# Tuning a nanobody against a bacterial cytoplasmic protein

The target, a bacterial cytoplasmic protein: MVIGACKIVLRIPDSQSLKSKRYIVRKIKDRVRHRFNVSISEVDDQDLWQVTSIGFATVSNDRKIVQSTLDQVVNMVEDMGVGELLDYTIEIL

The starting nanobody: QVQLQESGGGLVQAGGSLRLSCAASGRTDGLKQMAWFRQTPGKEREFVAAIVYSRGMTLYADSVKGRLTISRGNAKNTVSLQMNVLKPDDTAVYYCAAIVSIDGEASEYWGQGTQVTVSS

Here is the predicted structure of the unmutated complex.
Amino acid sequence: MVIGACKIVLRIPDSQSLKSKRYIVRKIKDRVRHRFNVSISEVDDQDLWQVTSIGFATVSNDRKIVQSTLDQVVNMVEDMGVGELLDYTIEIL
Amino acid sequence: QVQLQESGGGLVQAGGSLRLSCAASGRTDGLKQMAWFRQTPGKEREFVAAIVYSRGMTLYADSVKGRLTISRGNAKNTVSLQMNVLKPDDTAVYYCAAIVSIDGEASEYWGQGTQVTVSS
């Protein structure tokens, strides 16, 4: 059993309120969950206007599948164009 | 539960400088972030700059980067906005804002605003 986890930190420059940030974060989570079999949540920075930390995890029997899934989620989030990737961390267990 | 008071607005010539200040009072133990927003008549309020205390970082709108500087003020729970090389397009009401967590819930608090007018 192979478990992969990723945490990304995004700056969302178009957010003008906590409400609008939460909406953008919800859109990210919904788009990712629609396409990928991952558990995903905002894991930090809930109380910031323009910064969010989003964590996601997946499990498989194949390390290459786990790594590919995590990489594809990061790429999808970047391609959505809603934010700037400030940092990310991947861990394969 | 939190009050914000802006000061330092006024009239300045293009190319000039101005310094805004804001102080937060009341239940401020859970202060997460302080920021400046601005609004021109007929337009939506827009983000200018913020101090994010939990991450030790500052953020700027692209339109003001390099000209405006947010910093902590001398007094507790105070921020300043140093505004250099001002342009007529910087004319707006500038609002101080804060995010404060009280009893586990974060809320936005807003000042009344201070007018900045940049003449050509």

The site includes a target loop running from Asp45 to Gln50, where acidic side chains sit beside Leu48 and Trp49. Neighboring strands contribute Val9, Arg11 and Asp44, and a helix adds Leu18. Numbering is sequential along each chain, not by an antibody scheme.

The structures here are modeled, so every effect on binding is a prediction. Each candidate changes the nanobody and is compared with the parent sequence, the best design so far.

## CDR2 and its neighbors

Is leucine 59 to histidine, where the leucine packs against the target's Arg11, harmful or helpful? Very harmful, the prediction says. No reliable complex emerges. A polar ring may be a poor substitute for leucine against the hydrocarbon stem of an arginine.

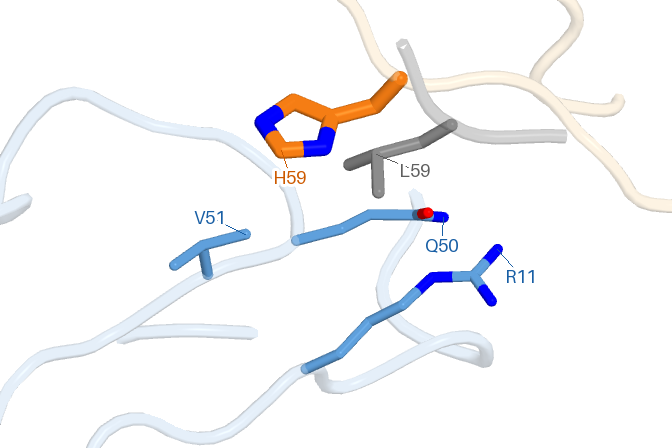
Leucine 59 to histidine near Arg11, Gln50 and Val51, with the old side chain gray, the new one orange and the target's residues blue. The close-ups each come from a single predicted structure, whose polar contacts are dashed; the text counts only contacts that most of the models share.

The next candidate combines methionine 34 to glutamate, serine 54 to lysine and alanine 106 to tyrosine. Met34 has no lasting target contact, Ser54 grazes the target's Leu48, and Ala106 rests on its Asp47. Is this a tighter or a looser binder? Tighter, by prediction, and all three changes enter the parent sequence.

Lys54 forms salt bridges with the target's Asp44, Asp45 and Asp47, while Tyr106 packs on its Leu18, Gln46 and Asp47. Glu34 makes no steady contact. Charge pairing and broader packing plausibly outweigh contacts lost at the binder's Ile99 and Glu108, but no single change can take the credit.

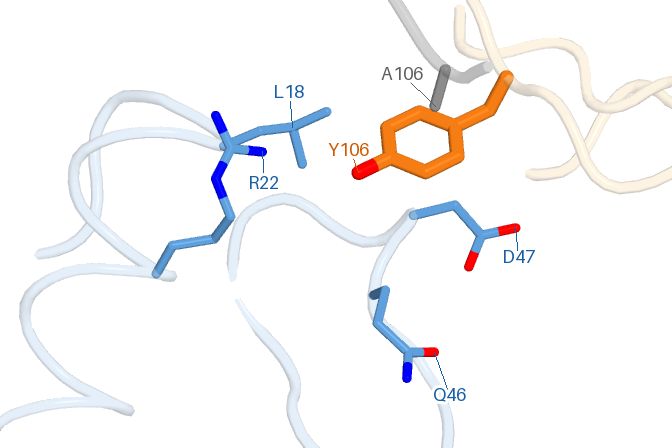
Alanine 106 to tyrosine with the target's Leu18, Arg22, Gln46 and Asp47.

Methionine 57 just brushes the target's Leu86. Which binds more tightly, methionine 57 to leucine or the parent sequence? Neither; they look equivalent in the model, and methionine stays. Leucine only skims the target's Val51 and Leu86, so this swap of hydrophobic side chains probably has little to act on.

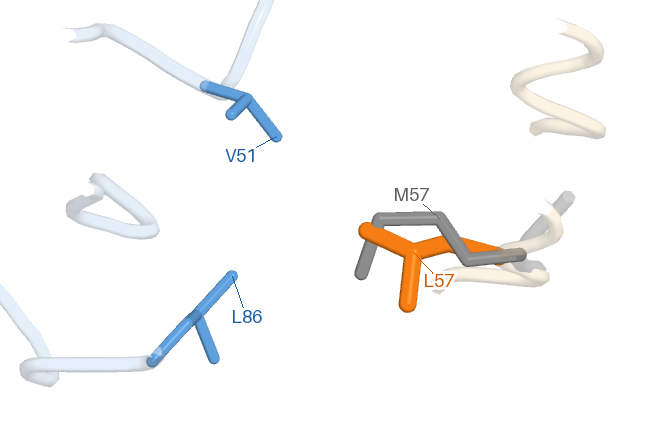
Methionine 57 to leucine beside the target's Val51 and Leu86.

## Around the target's Trp49

Alanine 98, in CDR3, lightly touches the target's Trp49. Can I order alanine 98 to serine without worrying about losing binding? No, predicted binding drops. Serine keeps the same faint contact, and the binder's Lys54 even gains packing on the target's Asp45, so the contacts do not explain the loss.

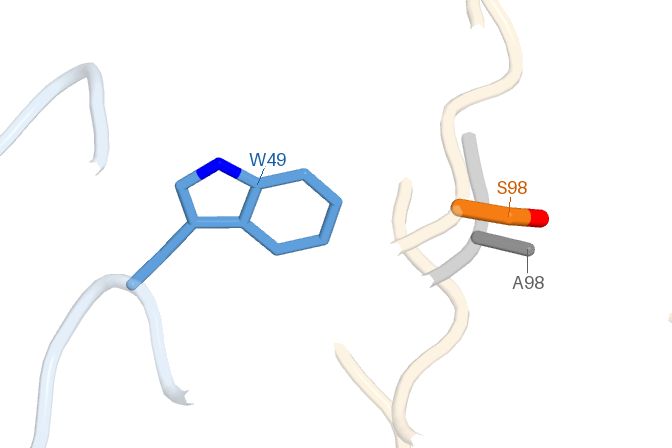
Alanine 98 to serine next to the target's Trp49.

Now take leucine 59 to tryptophan, isoleucine 99 to tryptophan and tyrosine 106 to tryptophan together. On the target, Leu59 meets Arg11, Ile99 meets Leu18, Asp47 and Trp49, and Tyr106 meets Leu18, Gln46 and Asp47. Is the effect on affinity positive, negative or null? Strongly negative in the prediction, with no dependable binding arrangement. So much added bulk may crowd the interface, though the blame cannot be divided.

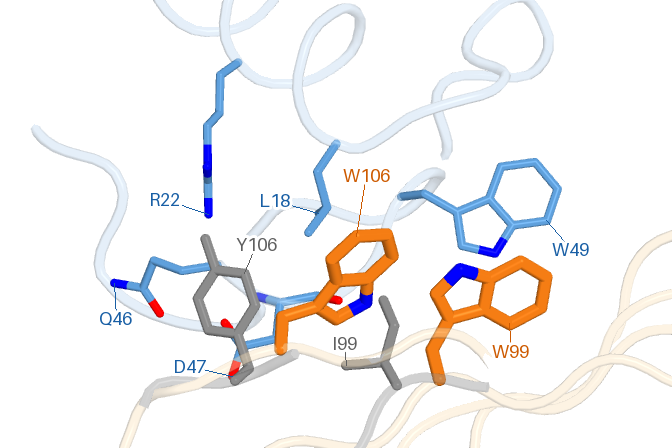
Tyrosine 106 to tryptophan and isoleucine 99 to tryptophan among the target's Leu18, Gln46, Asp47 and Trp49.

Glutamate 108 packs on the target's Leu18 and Trp49 and hydrogen-bonds to the latter. Could glutamate 108 to methionine weaken the interaction? Yes, it is expected to weaken it severely, and the model finds no convincing complex. Methionine is a poor hydrogen-bond acceptor, which suggests that the polar link matters.

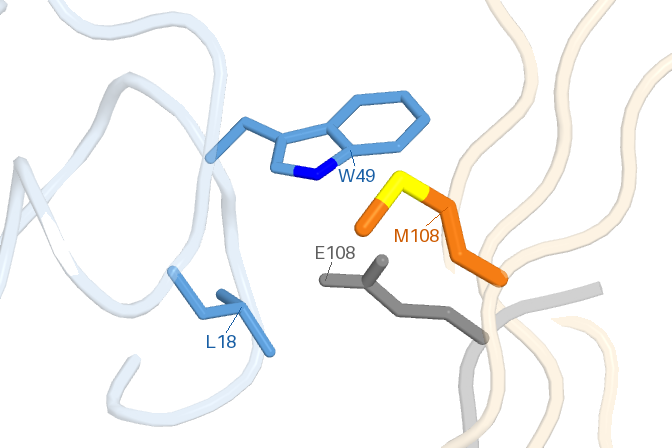
Glutamate 108 to methionine by the target's Leu18 and Trp49.

Is glutamate 108 to arginine, replacing that same partner of the target's Leu18 and Trp49, harmful or helpful? Harmful, as modeled. Arginine keeps the packing but loses the hydrogen bond, while salt bridges elsewhere rearrange. Both replacements fit a need for an acceptor facing the tryptophan's ring NH, though that does not explain why methionine fares worse.

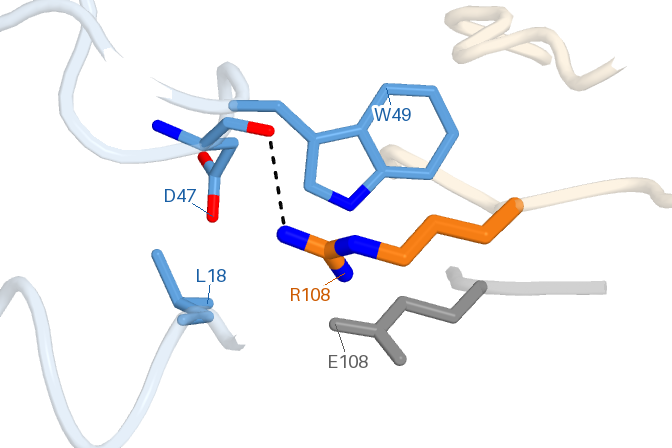
Glutamate 108 to arginine with the target's Leu18, Asp47 and Trp49.

Consider glutamine 33 to tryptophan, alanine 97 to valine and isoleucine 99 to phenylalanine. All three original residues pack on the target's Trp49. Gln33 also touches its Leu48 and hydrogen-bonds to its Asp47 backbone, and Ile99 reaches its Leu18 and Asp47. Is the combination tighter or looser? Far looser, by prediction, with no trustworthy placement on the target. Every side chain grows, so together they may fill space that the tryptophan needs.

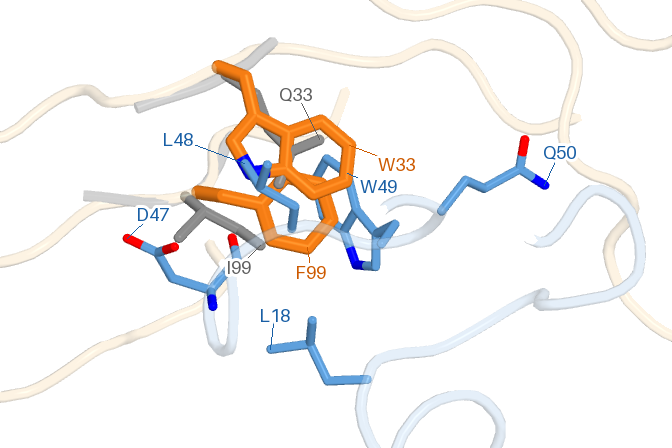
Glutamine 33 to tryptophan and isoleucine 99 to phenylalanine, laid onto the parent's pose near the target's Asp47, Leu48 and Trp49.

## Beside the target's Asp47

Lysine 32, in CDR1, hardly reaches the target's Asp47. Which binds more tightly, lysine 32 to isoleucine or the parent sequence? The isoleucine candidate is predicted to, and it becomes the new parent. Ile32 packs on that aspartate, and the binder's Arg55 gains contact with the target's Leu48. The lysine forms no salt bridge, so a compact side chain that fits snugly may be worth more than its charge.

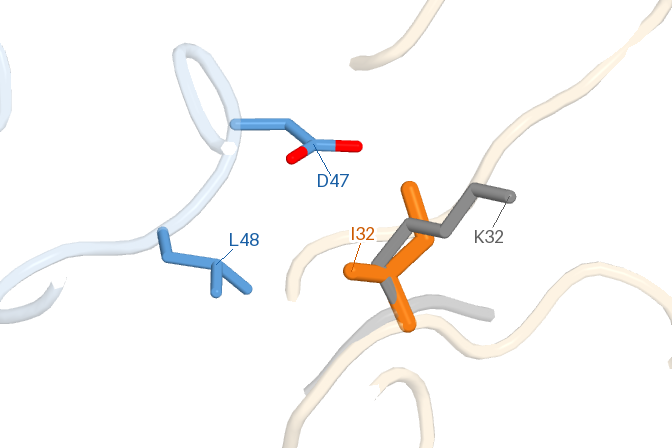
Lysine 32 to isoleucine beside the target's Asp47 and Leu48.

Tyrosine 106 now lies against the target's Leu18 and Asp47. Can I order tyrosine 106 to glutamine without risking binding? No, binding is expected to fall. Glutamine keeps the Asp47 contact but misses Leu18, and the binder's Arg55 leaves the target's Leu48. The ring's broad surface probably helps span this gap.

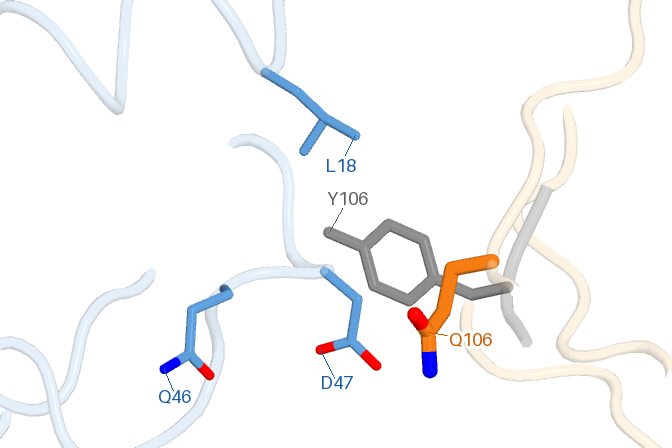
Tyrosine 106 to glutamine with the target's Leu18, Gln46 and Asp47.

Is the effect of tyrosine 106 to aspartate, removing the same ring from the target's Leu18 and Asp47, positive, negative or null? The computed effect is negative. Aspartate also misses Leu18, and it puts a like charge against Asp47. Repulsion may contribute, but neutral glutamine loses ground too, so lost packing is the likelier shared cause.

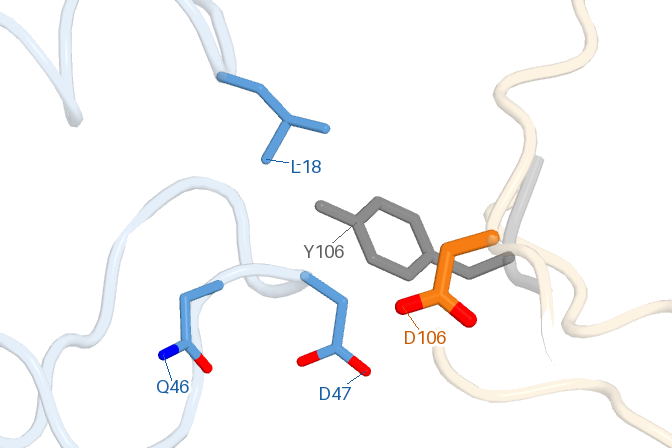
Tyrosine 106 to aspartate facing the target's Leu18, Gln46 and Asp47.

## The acidic patch and the loop beside it

Arginine 55 forms a salt bridge with the target's Asp45, hydrogen-bonds to its Ser53 and packs on its Val9, Asp45 and Leu48, while sitting near its positive Lys7. Could arginine 55 to phenylalanine weaken the interaction? Yes, and the predicted loss is large. The ring keeps the packing, adds the target's Val51 and removes the like-charge pairing. However, both polar links go, as does the bridge from the binder's Lys54 to the target's Asp47. Extra hydrophobic contact apparently cannot replace them.

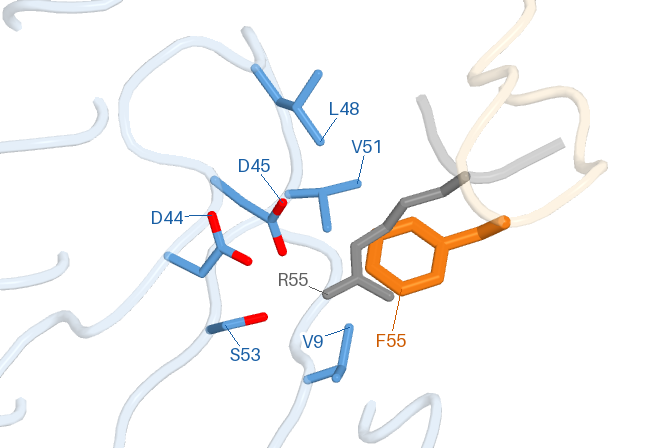
Arginine 55 to phenylalanine among the target's Val9, Asp45, Leu48, Val51 and Ser53.

Lysine 54 pairs with the target's Asp44, Asp45 and Asp47. Is lysine 54 to aspartate harmful or helpful? Very harmful, the model suggests, and it cannot settle on a complex. The change removes the patch's positive partner and probably adds repulsion.

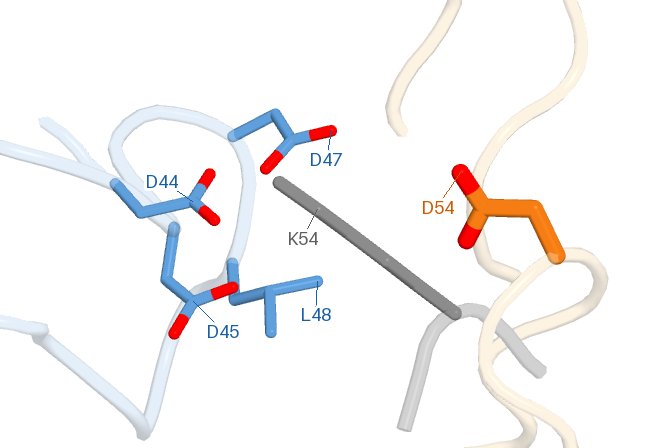
Lysine 54 to aspartate at the target's Asp44, Asp45, Asp47 and Leu48.

Another candidate carries isoleucine 32 to leucine, alanine 35 to lysine and alanine 98 to valine. Ile32 packs on the target's Asp47, while Ala35 presses on its Trp49 and Ala98 grazes it. Is this a tighter or a looser binder? Much looser, by prediction, with no credible bound structure. A long, charged lysine beside the tryptophan is a reasonable suspect, but it is not tested alone.

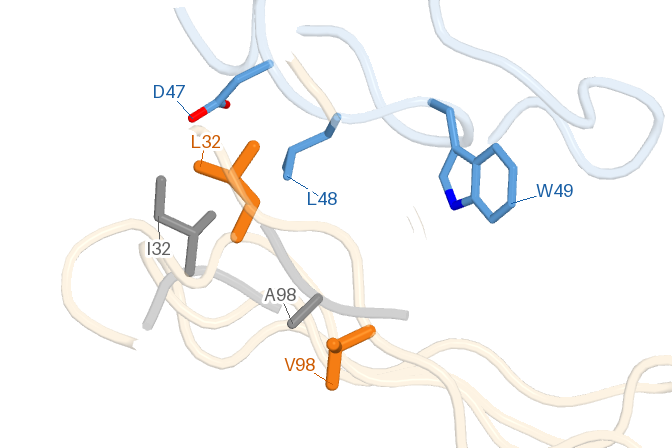
Isoleucine 32 to leucine and alanine 98 to valine near the target's Asp47, Leu48 and Trp49.

Lysine 54 to glycine removes the side chain that bridges to the target's Asp44, Asp45 and Asp47. Which binds more tightly, this candidate or the parent sequence? The parent, by a wide predicted margin; the candidate gives no reliable complex. Glycine adds no negative charge, so losing the lysine appears sufficient to explain both results at this position.

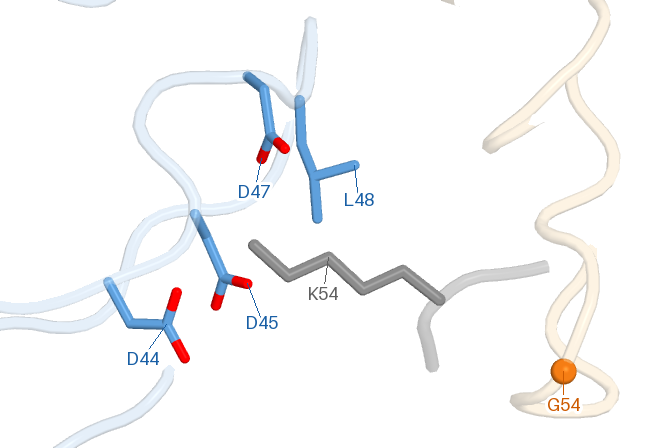
Lysine 54 to glycine, laid onto the parent's pose by the target's Asp44, Asp45, Asp47 and Leu48.

## Across the three CDRs

Can I order isoleucine 32 to leucine, leucine 59 to alanine and tyrosine 106 to serine together without losing binding? On the target, Ile32 touches Asp47, Leu59 touches Arg11, and Tyr106 touches Leu18 and Asp47. The answer is no: predicted binding falls sharply.

Leu32 only skims the target's loop, Ala59 still meets its Arg11, and Ser106 hydrogen-bonds to its Asp47 but misses its Leu18. The binder's Lys54 and Arg55 lose contacts too, suggesting a general loosening that one new hydrogen bond cannot offset.

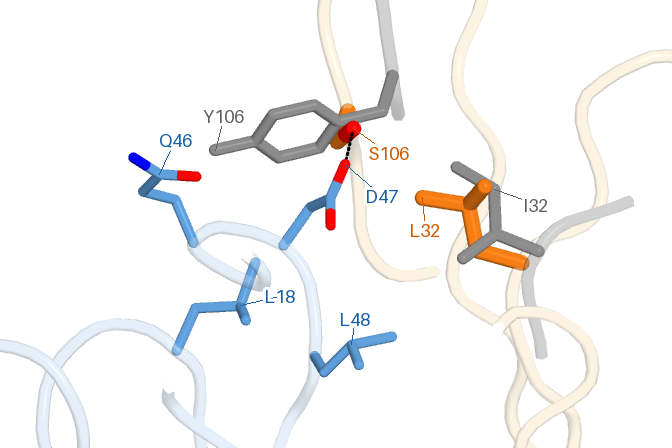
Tyrosine 106 to serine and isoleucine 32 to leucine with the target's Leu18, Gln46, Asp47 and Leu48.

Next come isoleucine 32 to lysine, glutamine 33 to glutamate and tyrosine 106 to alanine. All three original residues contact the target's Asp47; Gln33 also packs on its Leu48 and Trp49, and Tyr106 on its Leu18. Is the effect positive, negative or null? Negative, as computed.

Lys32 still packs on the target's Asp47, but Ala106 scarcely reaches it and the binder's Lys54 loses its bridge there. Glu33 hydrogen-bonds to the target's Trp49 backbone instead. Restoring the starting residues at 32 and 106 may explain the drop, so the glutamate's own effect is unclear.

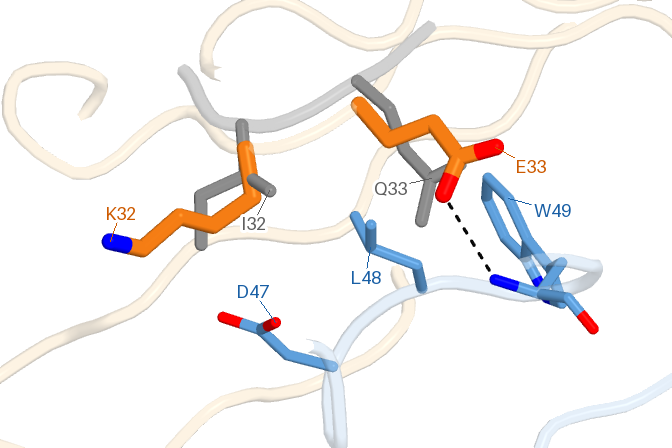
Glutamine 33 to glutamate and isoleucine 32 to lysine beside the target's Asp47, Leu48 and Trp49.

Alanine 35 packs against the target's Trp49. Could alanine 35 to glycine weaken the interaction? Unlikely; it is predicted to strengthen it, and the change is kept. Glycine barely meets the ring, but the binder's Ala50 now packs on it and Lys54 gains the target's Leu48. Glu108 gives up its packing but retains its hydrogen bond. Removing a methyl group may let the tryptophan settle more comfortably.

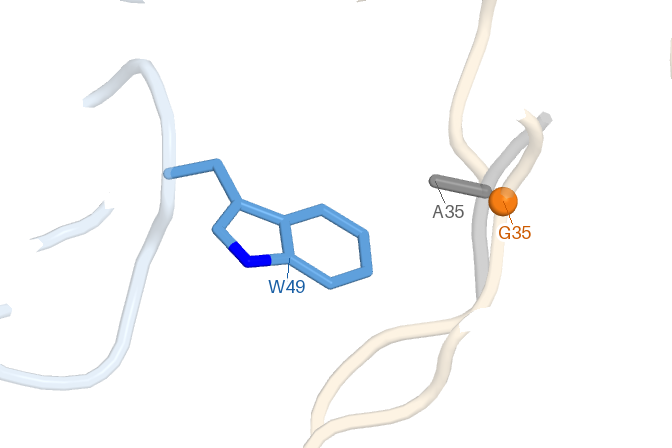
Alanine 35 to glycine next to the target's Trp49.

## What this target wants

The best design overall: QVQLQESGGGLVQAGGSLRLSCAASGRTDGLIQEGWFRQTPGKEREFVAAIVYKRGMTLYADSVKGRLTISRGNAKNTVSLQMNVLKPDDTAVYYCAAIVSIDGEYSEYWGQGTQVTVSS

It carries Ile32, Glu34, Gly35, Lys54 and Tyr106, and is predicted to bind far better than the start, with a confidently modeled interface.

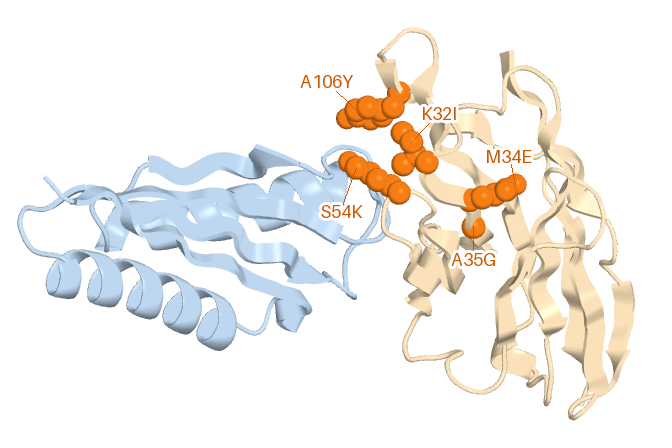
The final complex, with the target pale blue, the binder pale orange and side chains that differ from the start as orange spheres.

The predictions favor positive charge facing the target's aspartates: Lys54 for Asp44, Asp45 and Asp47, and Arg55 for Asp45. They also favor room for the target's Trp49, with the binder's Gly35 leaving space, Gln33, Phe37, Ala50, Ala97 and Ile99 lining the pocket, and Glu108 accepting a hydrogen bond.

Around that core, the models prefer Ile32 and an aromatic Tyr106 against the target's Asp47, although the tyrosine no longer packs on Leu18 in the final structure. Leu59 suits the target's Arg11, and position 57 tolerates methionine or leucine.

The predictions argue against removing the charge at 54 or 55, replacing the acceptor at 108, or putting histidine at 59, serine at 98 or a smaller polar residue at 106. They also disfavor enlarging several side chains around the target's Trp49 at once.